W59 stands out on this target: a tryptophan on a helix, with P13 and K55 close enough for one binder side chain to touch all three. The target is ribonuclease VapC from Myxococcota, possibly a single domain of it, and VapC proteins are known as the toxin halves of toxin-antitoxin pairs.

Target sequence: MFLVDTNIVSELPRPRPAMEVVRWLQRQPIIMLSVISVEELAFGVARAPVNRRAKLARWLDDLVEAARIVEVTEPIARAAGELRAAREIAGRRVAQADMLIAATALVHGFSLVTRNVRDFVECGVALIDPFED

The binder is a 91-residue minibinder that meets the target mainly through three of its strands.

Starting binder sequence: GYRIRAKVSPFEYDDGAYLLIVKVIIEDDDGRERTYMFLFYIPPGVFSYNFDDPNFTFTFEFDEDDDLYAYFYYRDDDGDDYYYYRRRRRR

Here is the predicted structure of the unmutated complex.
């Protein structure tokens, strides 16, 4: 089971999407997104150029309706805080959103699909980068 | 038996390609639901696209006016129940 990071699905509505990502996603009969990714996508749509905003909003609605949205539960939130603290102590820069997404994957035993493998090194989550073959 | 609900949500690229987001919900006699999400990239100039896996057959056809037709077929693992689900969609 794969949890797909925000930057992977955000490729889909780009004018020239990376076909490696499109093909990888086409092979999946289920696409799972963290609710945190939904927040990040909504932010991006709200900031989109006015002439693209309505099209991207419809795309986001369609994506969210079809995808499996994974919520942040209390165990996930606790795990995310622990990850963030451990990585900060280790001298790594970490975004709170990234740790919530990583913790979601860890608690559920999902692999995380992301372009930013380096942001998740040593989180204990299995990582897949569709841009690398 | 099974009941099938499907929604096809097209996203059109500037070059005439499509990305189709397809949600499929299969409900058994006990009311249990399984939900699937398929993505289909349809290159520009393609008028017919087929996808076939052990449990699903999808056919997408575009007519001369770019109207999208989608046909769905579901086959369970035992091969006992077959469902045809035909849907016409204007973009």
């Amino acid at each position: 089971m794969f949890l797909v990071d925000t930057n992977i699905v955000s490729e889909l509505p780009r004018p020239r999407p990376a076909m490696e990502v499109v093909r990888w996603l086409q092979r999946q009969p289920i696409i799972m997104l963290s609710v945190i990714s939904v927040e990040e996508l909504a932010f991006g749509v709200a900031r989109a150029p006015v002439n693209r905003r309505a099209k991207l909003a419809r795309w986001l609605d369609d994506l969210v309706e079809a995808a499996r949205i994974v919520e942040v539960t209390e165990p996930i939130a606790r795990a995310a805080g622990e990850l963030r603290a451990a990585r900060e102590i280790a001298g790594r820069r970490v975004a709170q959103a990234d740790m919530l997404i990583a913790a979601t994957a860890l608690v559920h035993g999902f692999s995380l699909v992301t372009r930013n493998v380096r942001d998740f090194v040593e989180c204990g989550v299995a990582l897949i980068d569709p841009f690398e073959d | 038996g099974y009941r099938i609900r499907a929604k096809v949500s097209p996203f059109e690229y500037d070059d005439g390609a499509y990305l189709l987001i397809v949600k499929v919900i299969i409900e058994d006699d006990d009311g249990r639901e399984r939900t699937y999400m398929f993505l289909f990239y349809i290159p520009p100039g393609v008028f017919s696209y087929n996808f076939d896996d052990p449990n699903f057959t999808f056919t997408f056809e575009f007519d001369e006016d770019d109207d999208l037709y989608a046909y769905f077929y579901y086959r369970d693992d035992d091969g006992d129940d077959y469902y045809y689900y035909r849907r016409r969609r204007r973009r």

Structures and outcomes alike were computed, not measured, so an experiment could tell a different story about binding.

In the starting model, the binder's F11 sat against the target's P13, K55 and W59. Beside it, binder I21 covered D62 and L63, and binder K7 and K23 both reached E65. On the binder's third strand, M37, F38, L39 and Y41 ran along the target's P29, I31, L25 and M19. Below, "the parent" is the best design so far, and each mutant was built from it and compared with it.

**D53L**

The swap was D53L, on the binder's fourth strand, and the mutant was more likely to bind than the parent, by the model. It became the new parent. Neither the old aspartate nor the new leucine held a lasting contact with the target, so the contacts don't explain the gain. Losing a negative charge may have helped the binder itself, but that is a guess.

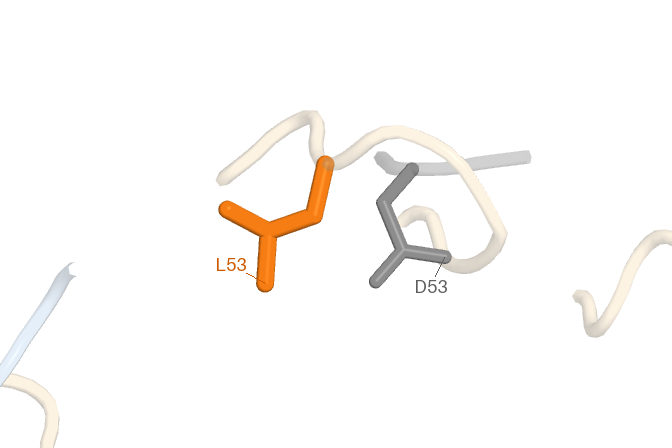
D53L on the binder, with the old side chain gray and the new one orange; no target residue (blue) is close enough to be drawn. These views use one predicted model apiece and draw its polar contacts as dashes; the description keeps to bonds found in a majority of the models.

**F11L/F40V/Y41E**

This mutant joined F11L on the first strand to F40V and Y41E on the third, and was far less likely to bind, by the model. The parent stayed. In the parent, F11 covered P13, K55 and W59, Y41 lay against M19 and V22, and F40 only grazed Q26. The model could not place the mutant on the target with any confidence, so its new contacts can't be read. Putting a charge where Y41 had met two hydrophobic residues was probably unhelpful, though the three swaps can't be separated.

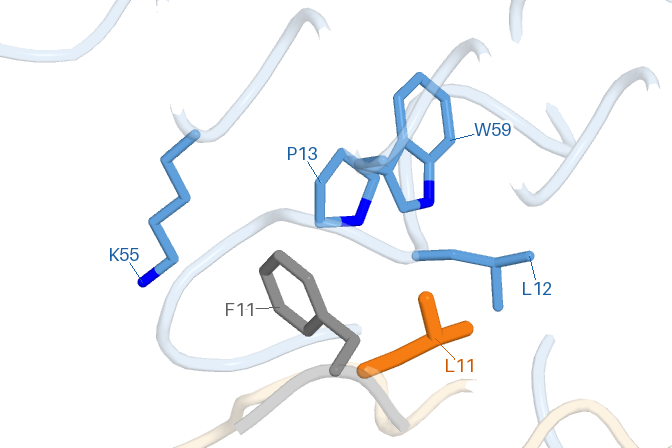
F11L on the binder, near target residues L12, P13, K55 and W59.

**F11I/F40W/F51Y**

Here F11I came with F40W and F51Y, and the mutant was much inferior by the score, so the parent was kept. I11 still touched W59 but lost P13 and K55, while binder I21 let go of L63. Positions 40 and 51 stayed at the fringe, near Q26, as before. Isoleucine is smaller than phenylalanine and has no ring, which may be why it covered less, but F40W was changed too and could share the blame.

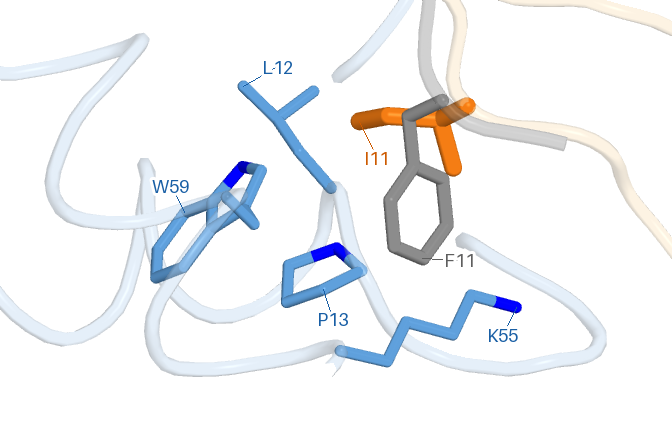
F11I on the binder, near target residues L12, P13, K55 and W59.

**F51Y**

F51Y on its own left the mutant about level with the parent, by the score, and it was not carried forward. Both side chains sat at the edge of the interface, making only slight contact with Q26. The added hydroxyl apparently had little to act on. This also makes F51Y an unlikely cause of the previous mutant's large drop.

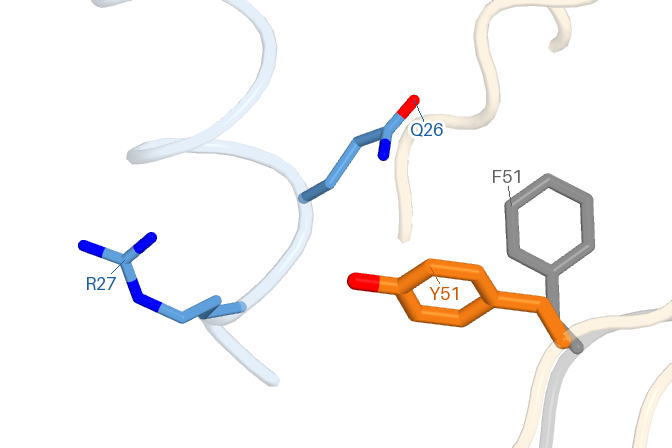
F51Y on the binder, near target residues Q26 and R27.

**F11Y/I21Y/Y36R**

With F11Y, I21Y and Y36R together, the mutant was less likely to bind than the parent, by the model, and the parent stood. The loss came despite new contacts. Y11 kept P13, K55 and W59 and added hydrogen bonds to R52 and the backbone of P13; Y21 gained a hydrogen bond to W59 and touched A66. Elsewhere, M37 lost its backbone pairing with P29, F38 came off P29, and K23 came off A66. The larger side chain at 21 may have shifted the strands, but Y36R could also have contributed.

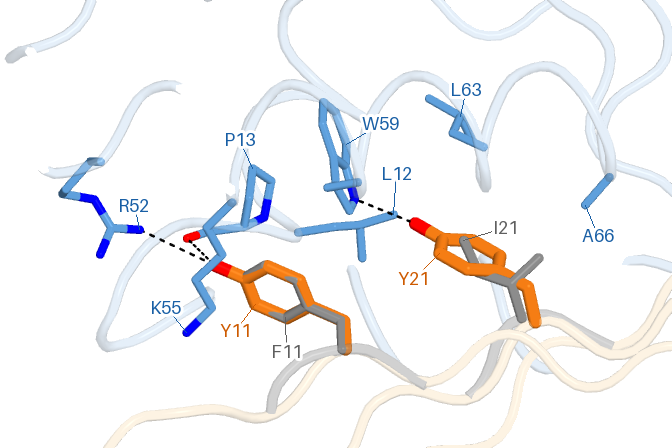
F11Y and I21Y on the binder, near target residues L12, P13, R52, K55, W59, L63 and A66.

**L19N**

L19N, on the binder's second strand, gave an inferior mutant by the score, and the parent was retained. L19 had rested against the target's L12, a contact between two greasy side chains. N19 made only a faint contact there. A polar amide is a poor partner for leucine, which probably accounts for the loss.

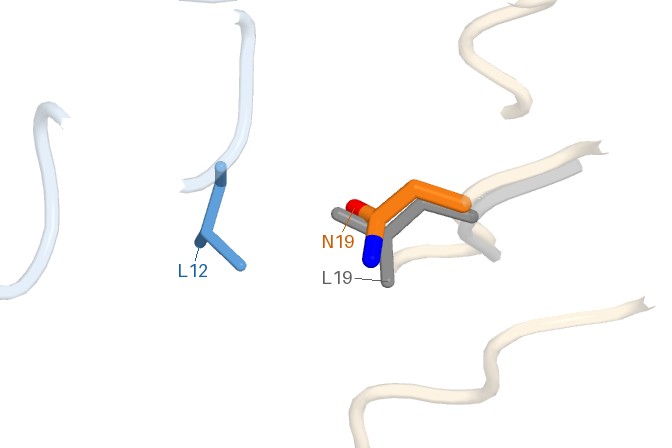
L19N on the binder, near target residue L12.

**F38T**

The third-strand swap F38T made the mutant less likely to bind, by the model, so the parent was unchanged. F38 had lain against P29. T38 instead made hydrogen bonds to the backbone of Q26 and Q28, and binder Y36 moved onto P29. On paper that looks like a fair exchange, yet the score fell. The likeliest reading is that the polar contacts did not repay the loss of a large aromatic surface.

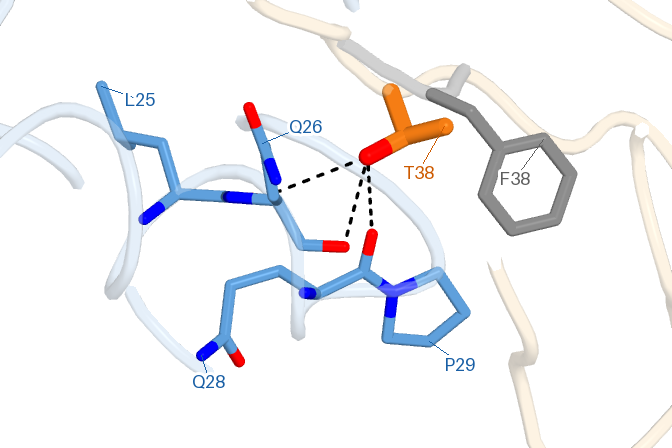
F38T on the binder, near target residues L25, Q26, Q28 and P29.

**E12Y/Y13K/F51M**

E12Y, Y13K and F51M together produced a mutant that was far inferior by the score, and the parent stayed in place. Position 12 kept its backbone hydrogen bond to K55. Y13 had bonded to the backbone of L12 and covered P17; K13 bonded to the backbone of L12, P13 and R14 and touched P15 instead. M51 lay on Q26, F11 reached L56, and D14 formed a salt bridge with K55. More contacts did not mean a better score. One possible cost was a lysine placed close to the target's R14, like charge near like, but no single swap can be blamed.

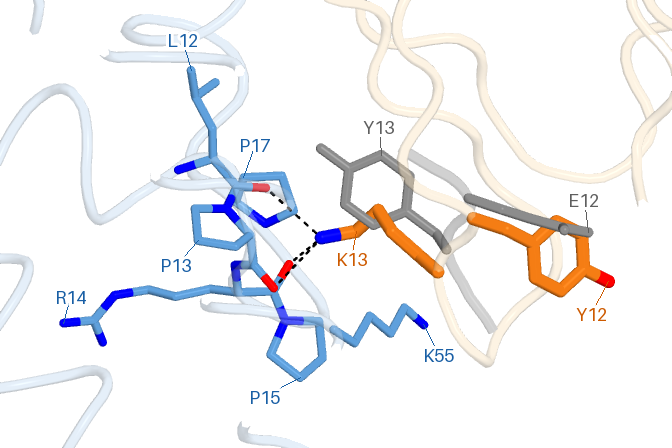
E12Y and Y13K on the binder, near target residues L12, P13, R14, P15, P17 and K55.

**L39I**

L39I alone scored much the same as the parent, which remained the reference. L39 had touched L25 and I31; I39 kept L25 and lost I31. Both side chains are hydrophobic and of similar size, so a near-even result is unsurprising.

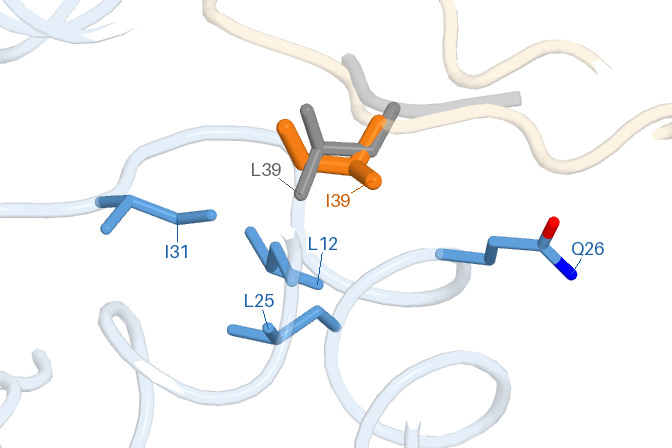
L39I on the binder, near target residues L12, L25, Q26 and I31.

**F11R/I21L/F40I**

This mutant carried F11R, I21L and F40I. It was far less likely to bind, by the model, and the parent was kept. No trustworthy placement on the target came out, so the fate of the old contacts to P13, K55, W59, D62 and L63 is unknown. F11R is a reasonable suspect, since it put a positive charge where K55 and R52 already sit, but the other two swaps came with it.

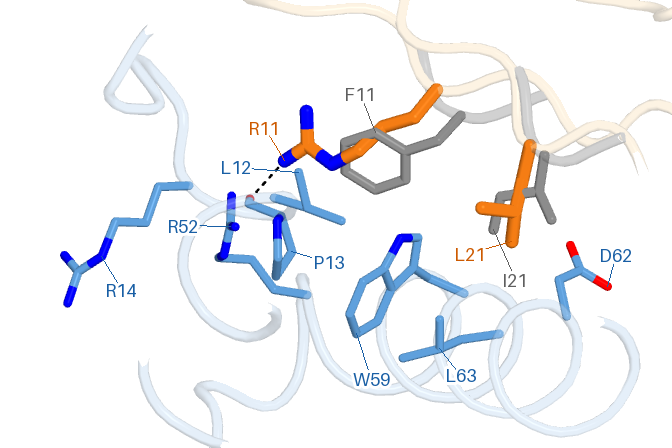
F11R and I21L on the binder, near target residues L12, P13, R14, R52, W59, D62 and L63.

**M37F/F40L/F51Y**

M37F, F40L and F51Y together gave a mutant inferior to the parent by the score, so nothing was carried forward. F37 held the backbone pairing with P29 and touched I30, I31 and A66, giving up A67. Y51 gained a hydrogen bond to the backbone of Q26. The neighbors fared worse: F38 lost P29 and L39 lost I31. A bulky ring at 37 may have crowded them, though F40L was not tested apart.

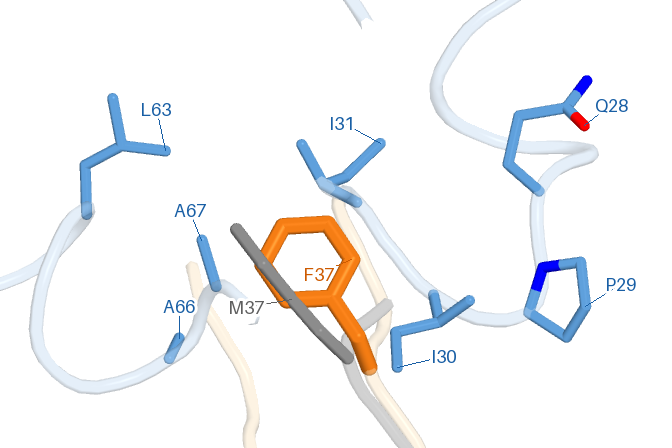
M37F on the binder, near target residues Q28, P29, I30, I31, L63, A66 and A67.

**E12L**

E12L left the predicted outcome about where it was, and the parent stayed. The contact here was a hydrogen bond from the binder's own backbone to K55, and it survived the swap. Y36 also picked up P29, without a visible benefit. Since the side chain took no part in that bond, changing it plausibly mattered little.

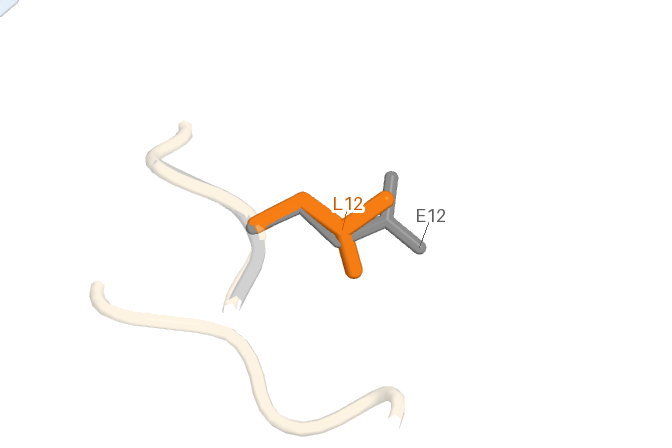
E12L on the binder; no target residue is close enough to be drawn.

**L19F/F38T/F51Y**

L19F was combined here with F38T and F51Y, and the mutant was far less likely to bind, by the model. The parent was retained. F19 still lay against L12. T38 lost P29, and this time it made no hydrogen bonds, only light contact with Q26 and Q28. F38T had already cost something alone and F51Y had not, so F38T probably explains part of the drop. Whether L19F added to it can't be told.

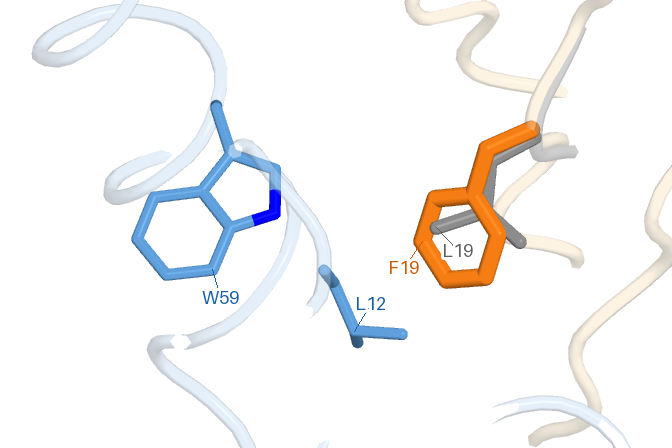
L19F on the binder, near target residues L12 and W59.

**I21A**

The single swap I21A made the mutant far inferior by the score, and the parent held. I21 had covered D62 and L63. A21 reached nothing steadily, and neighboring K23 lost its touch on A66. Alanine was probably too small to fill the space, and with no other swap present, the large loss belongs to this position.

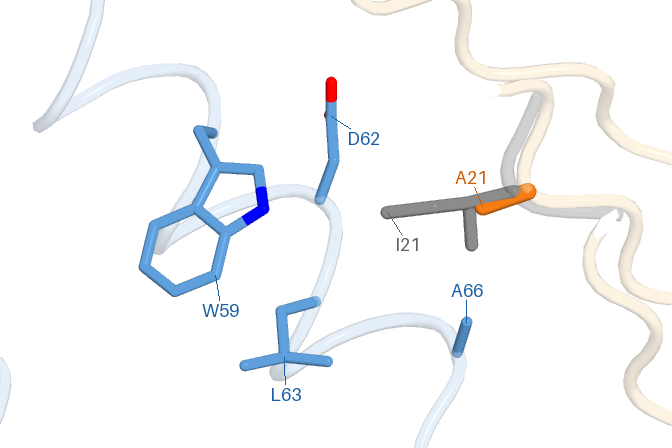
I21A on the binder, near target residues W59, D62, L63 and A66.

**M37I**

M37I, also alone, gave a mutant less likely to bind than the parent, by the model, so the parent stayed. The backbone pairing with P29 survived. I37 touched I30 and A66 but lost I31 and A67, while K23 came off A66 and F38 came off P29. Isoleucine is as greasy as methionine but branched and stiffer, so a poorer fit beside its neighbors is the likelier cause.

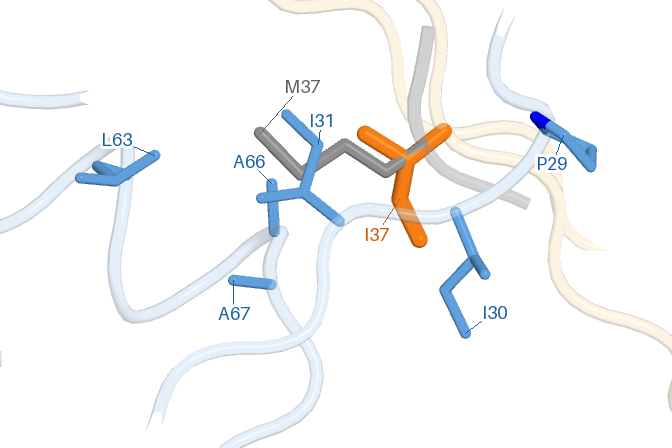
M37I on the binder, near target residues P29, I30, I31, L63, A66 and A67.

**K7R/D14Y/K23N**

K7R, D14Y and K23N came together, and the mutant was far inferior by the score; the parent was unchanged. R7 kept the salt bridge with E65, and Y14 found P15. N23 still touched A66 but lost K23's hydrogen bond to the backbone of E65. Asparagine is shorter than lysine and uncharged, which suits a site beside E65 less well. Still, D14Y also removed an acid near K55, so the blame is unresolved.

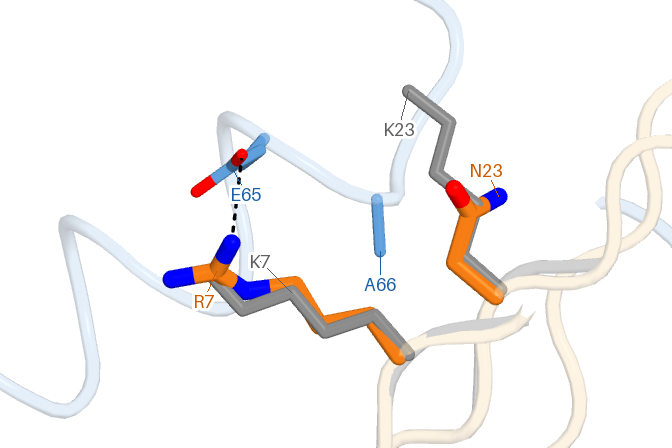
K7R and K23N on the binder, near target residues E65 and A66.

**K7R/S9M/I21M**

With K7R, S9M and I21M, the mutant came out about even with the parent, by the score, and was not adopted. R7 lost its salt bridge with E65, but K23 formed one there. M9 spread over D62, E65 and A66, M21 kept D62 and L63, and D14 paired with K55. The gains and losses may simply have cancelled out.

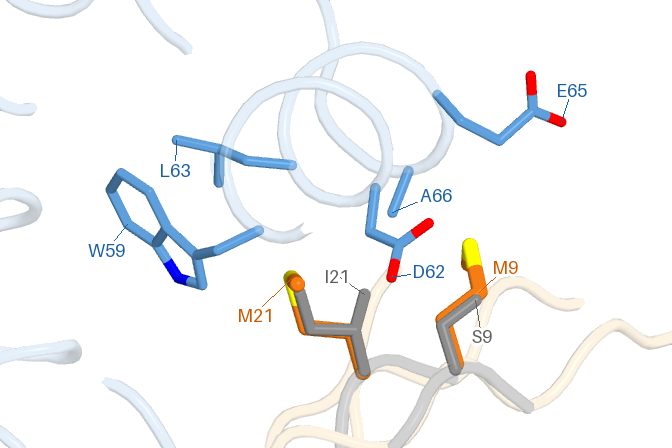
S9M and I21M on the binder, near target residues W59, D62, L63, E65 and A66.

**M37A/L39I/F51Y**

This mutant combined M37A, L39I and F51Y, and it was more likely to bind than the parent, by the model, so it became the new parent. A37 kept the backbone pairing with P29 and extended it to I30, still touching I31 and A66. I39 held both L25 and I31, and Y51 lay on Q26. L39I and F51Y had each been neutral alone, which points to M37A, or to the combination. A small side chain at 37 may let the strand sit closer.

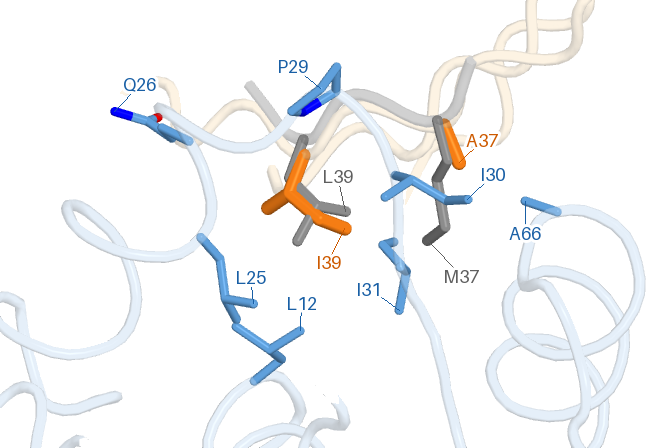
M37A and L39I on the binder, near target residues L12, L25, Q26, P29, I30, I31 and A66.

**The best design, and what this target wants**

That last mutant was the best overall. It differed from the start by D53L, M37A, L39I and F51Y, and was superior to it by the score.

Final binder sequence: GYRIRAKVSPFEYDDGAYLLIVKVIIEDDDGRERTYAFIFYIPPGVFSYNYDLPNFTFTFEFDEDDDLYAYFYYRDDDGDDYYYYRRRRRR

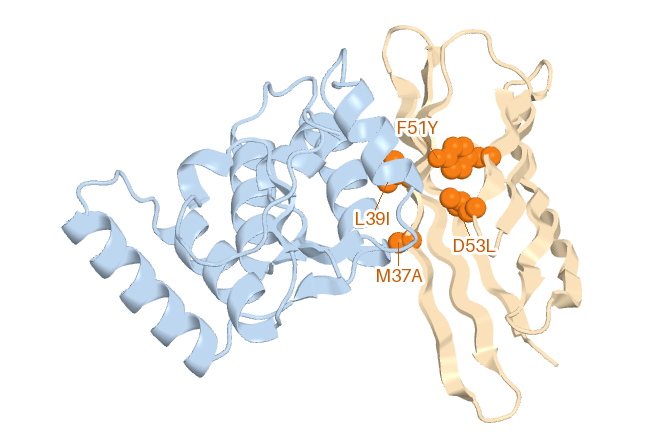
The whole final complex, with the target pale blue, the binder pale orange and the side chains that differ from the start shown as orange spheres.

The predictions favor a mostly hydrophobic binder face, with lysines at one edge. The clearest lessons come from swaps made alone. Position 21 needs a side chain big enough to cover the target's D62 and L63: alanine was very costly, while methionine was tolerated in company. Position 19 should stay hydrophobic against L12, and position 38 should keep its aromatic ring for P29.

Position 37 works mainly through its backbone, beside P29 and I30. Isoleucine did worse there, as did a mutant carrying phenylalanine, while alanine came with the final gain. Position 39 accepts leucine or isoleucine, and 51 accepts phenylalanine or tyrosine. At 12, the backbone bond to K55 matters more than the side chain, at least for leucine.

Other advice is less certain. Every mutant that changed F11 lost ground, but always with other swaps, so keeping phenylalanine against P13, K55 and W59 is the cautious choice. The same goes for Y13 and Y41. Near E65, positive charge at 7 and 23 looks sensible; arginine at 7 was tolerated once, with K23 in place.

What to avoid is a small residue at 21, a polar one at 19 or 38, and, more tentatively, a charge at 11 or 41. New hydrogen bonds are not worth buying with lost hydrophobic cover: several mutants gained them and still fell behind, by the model.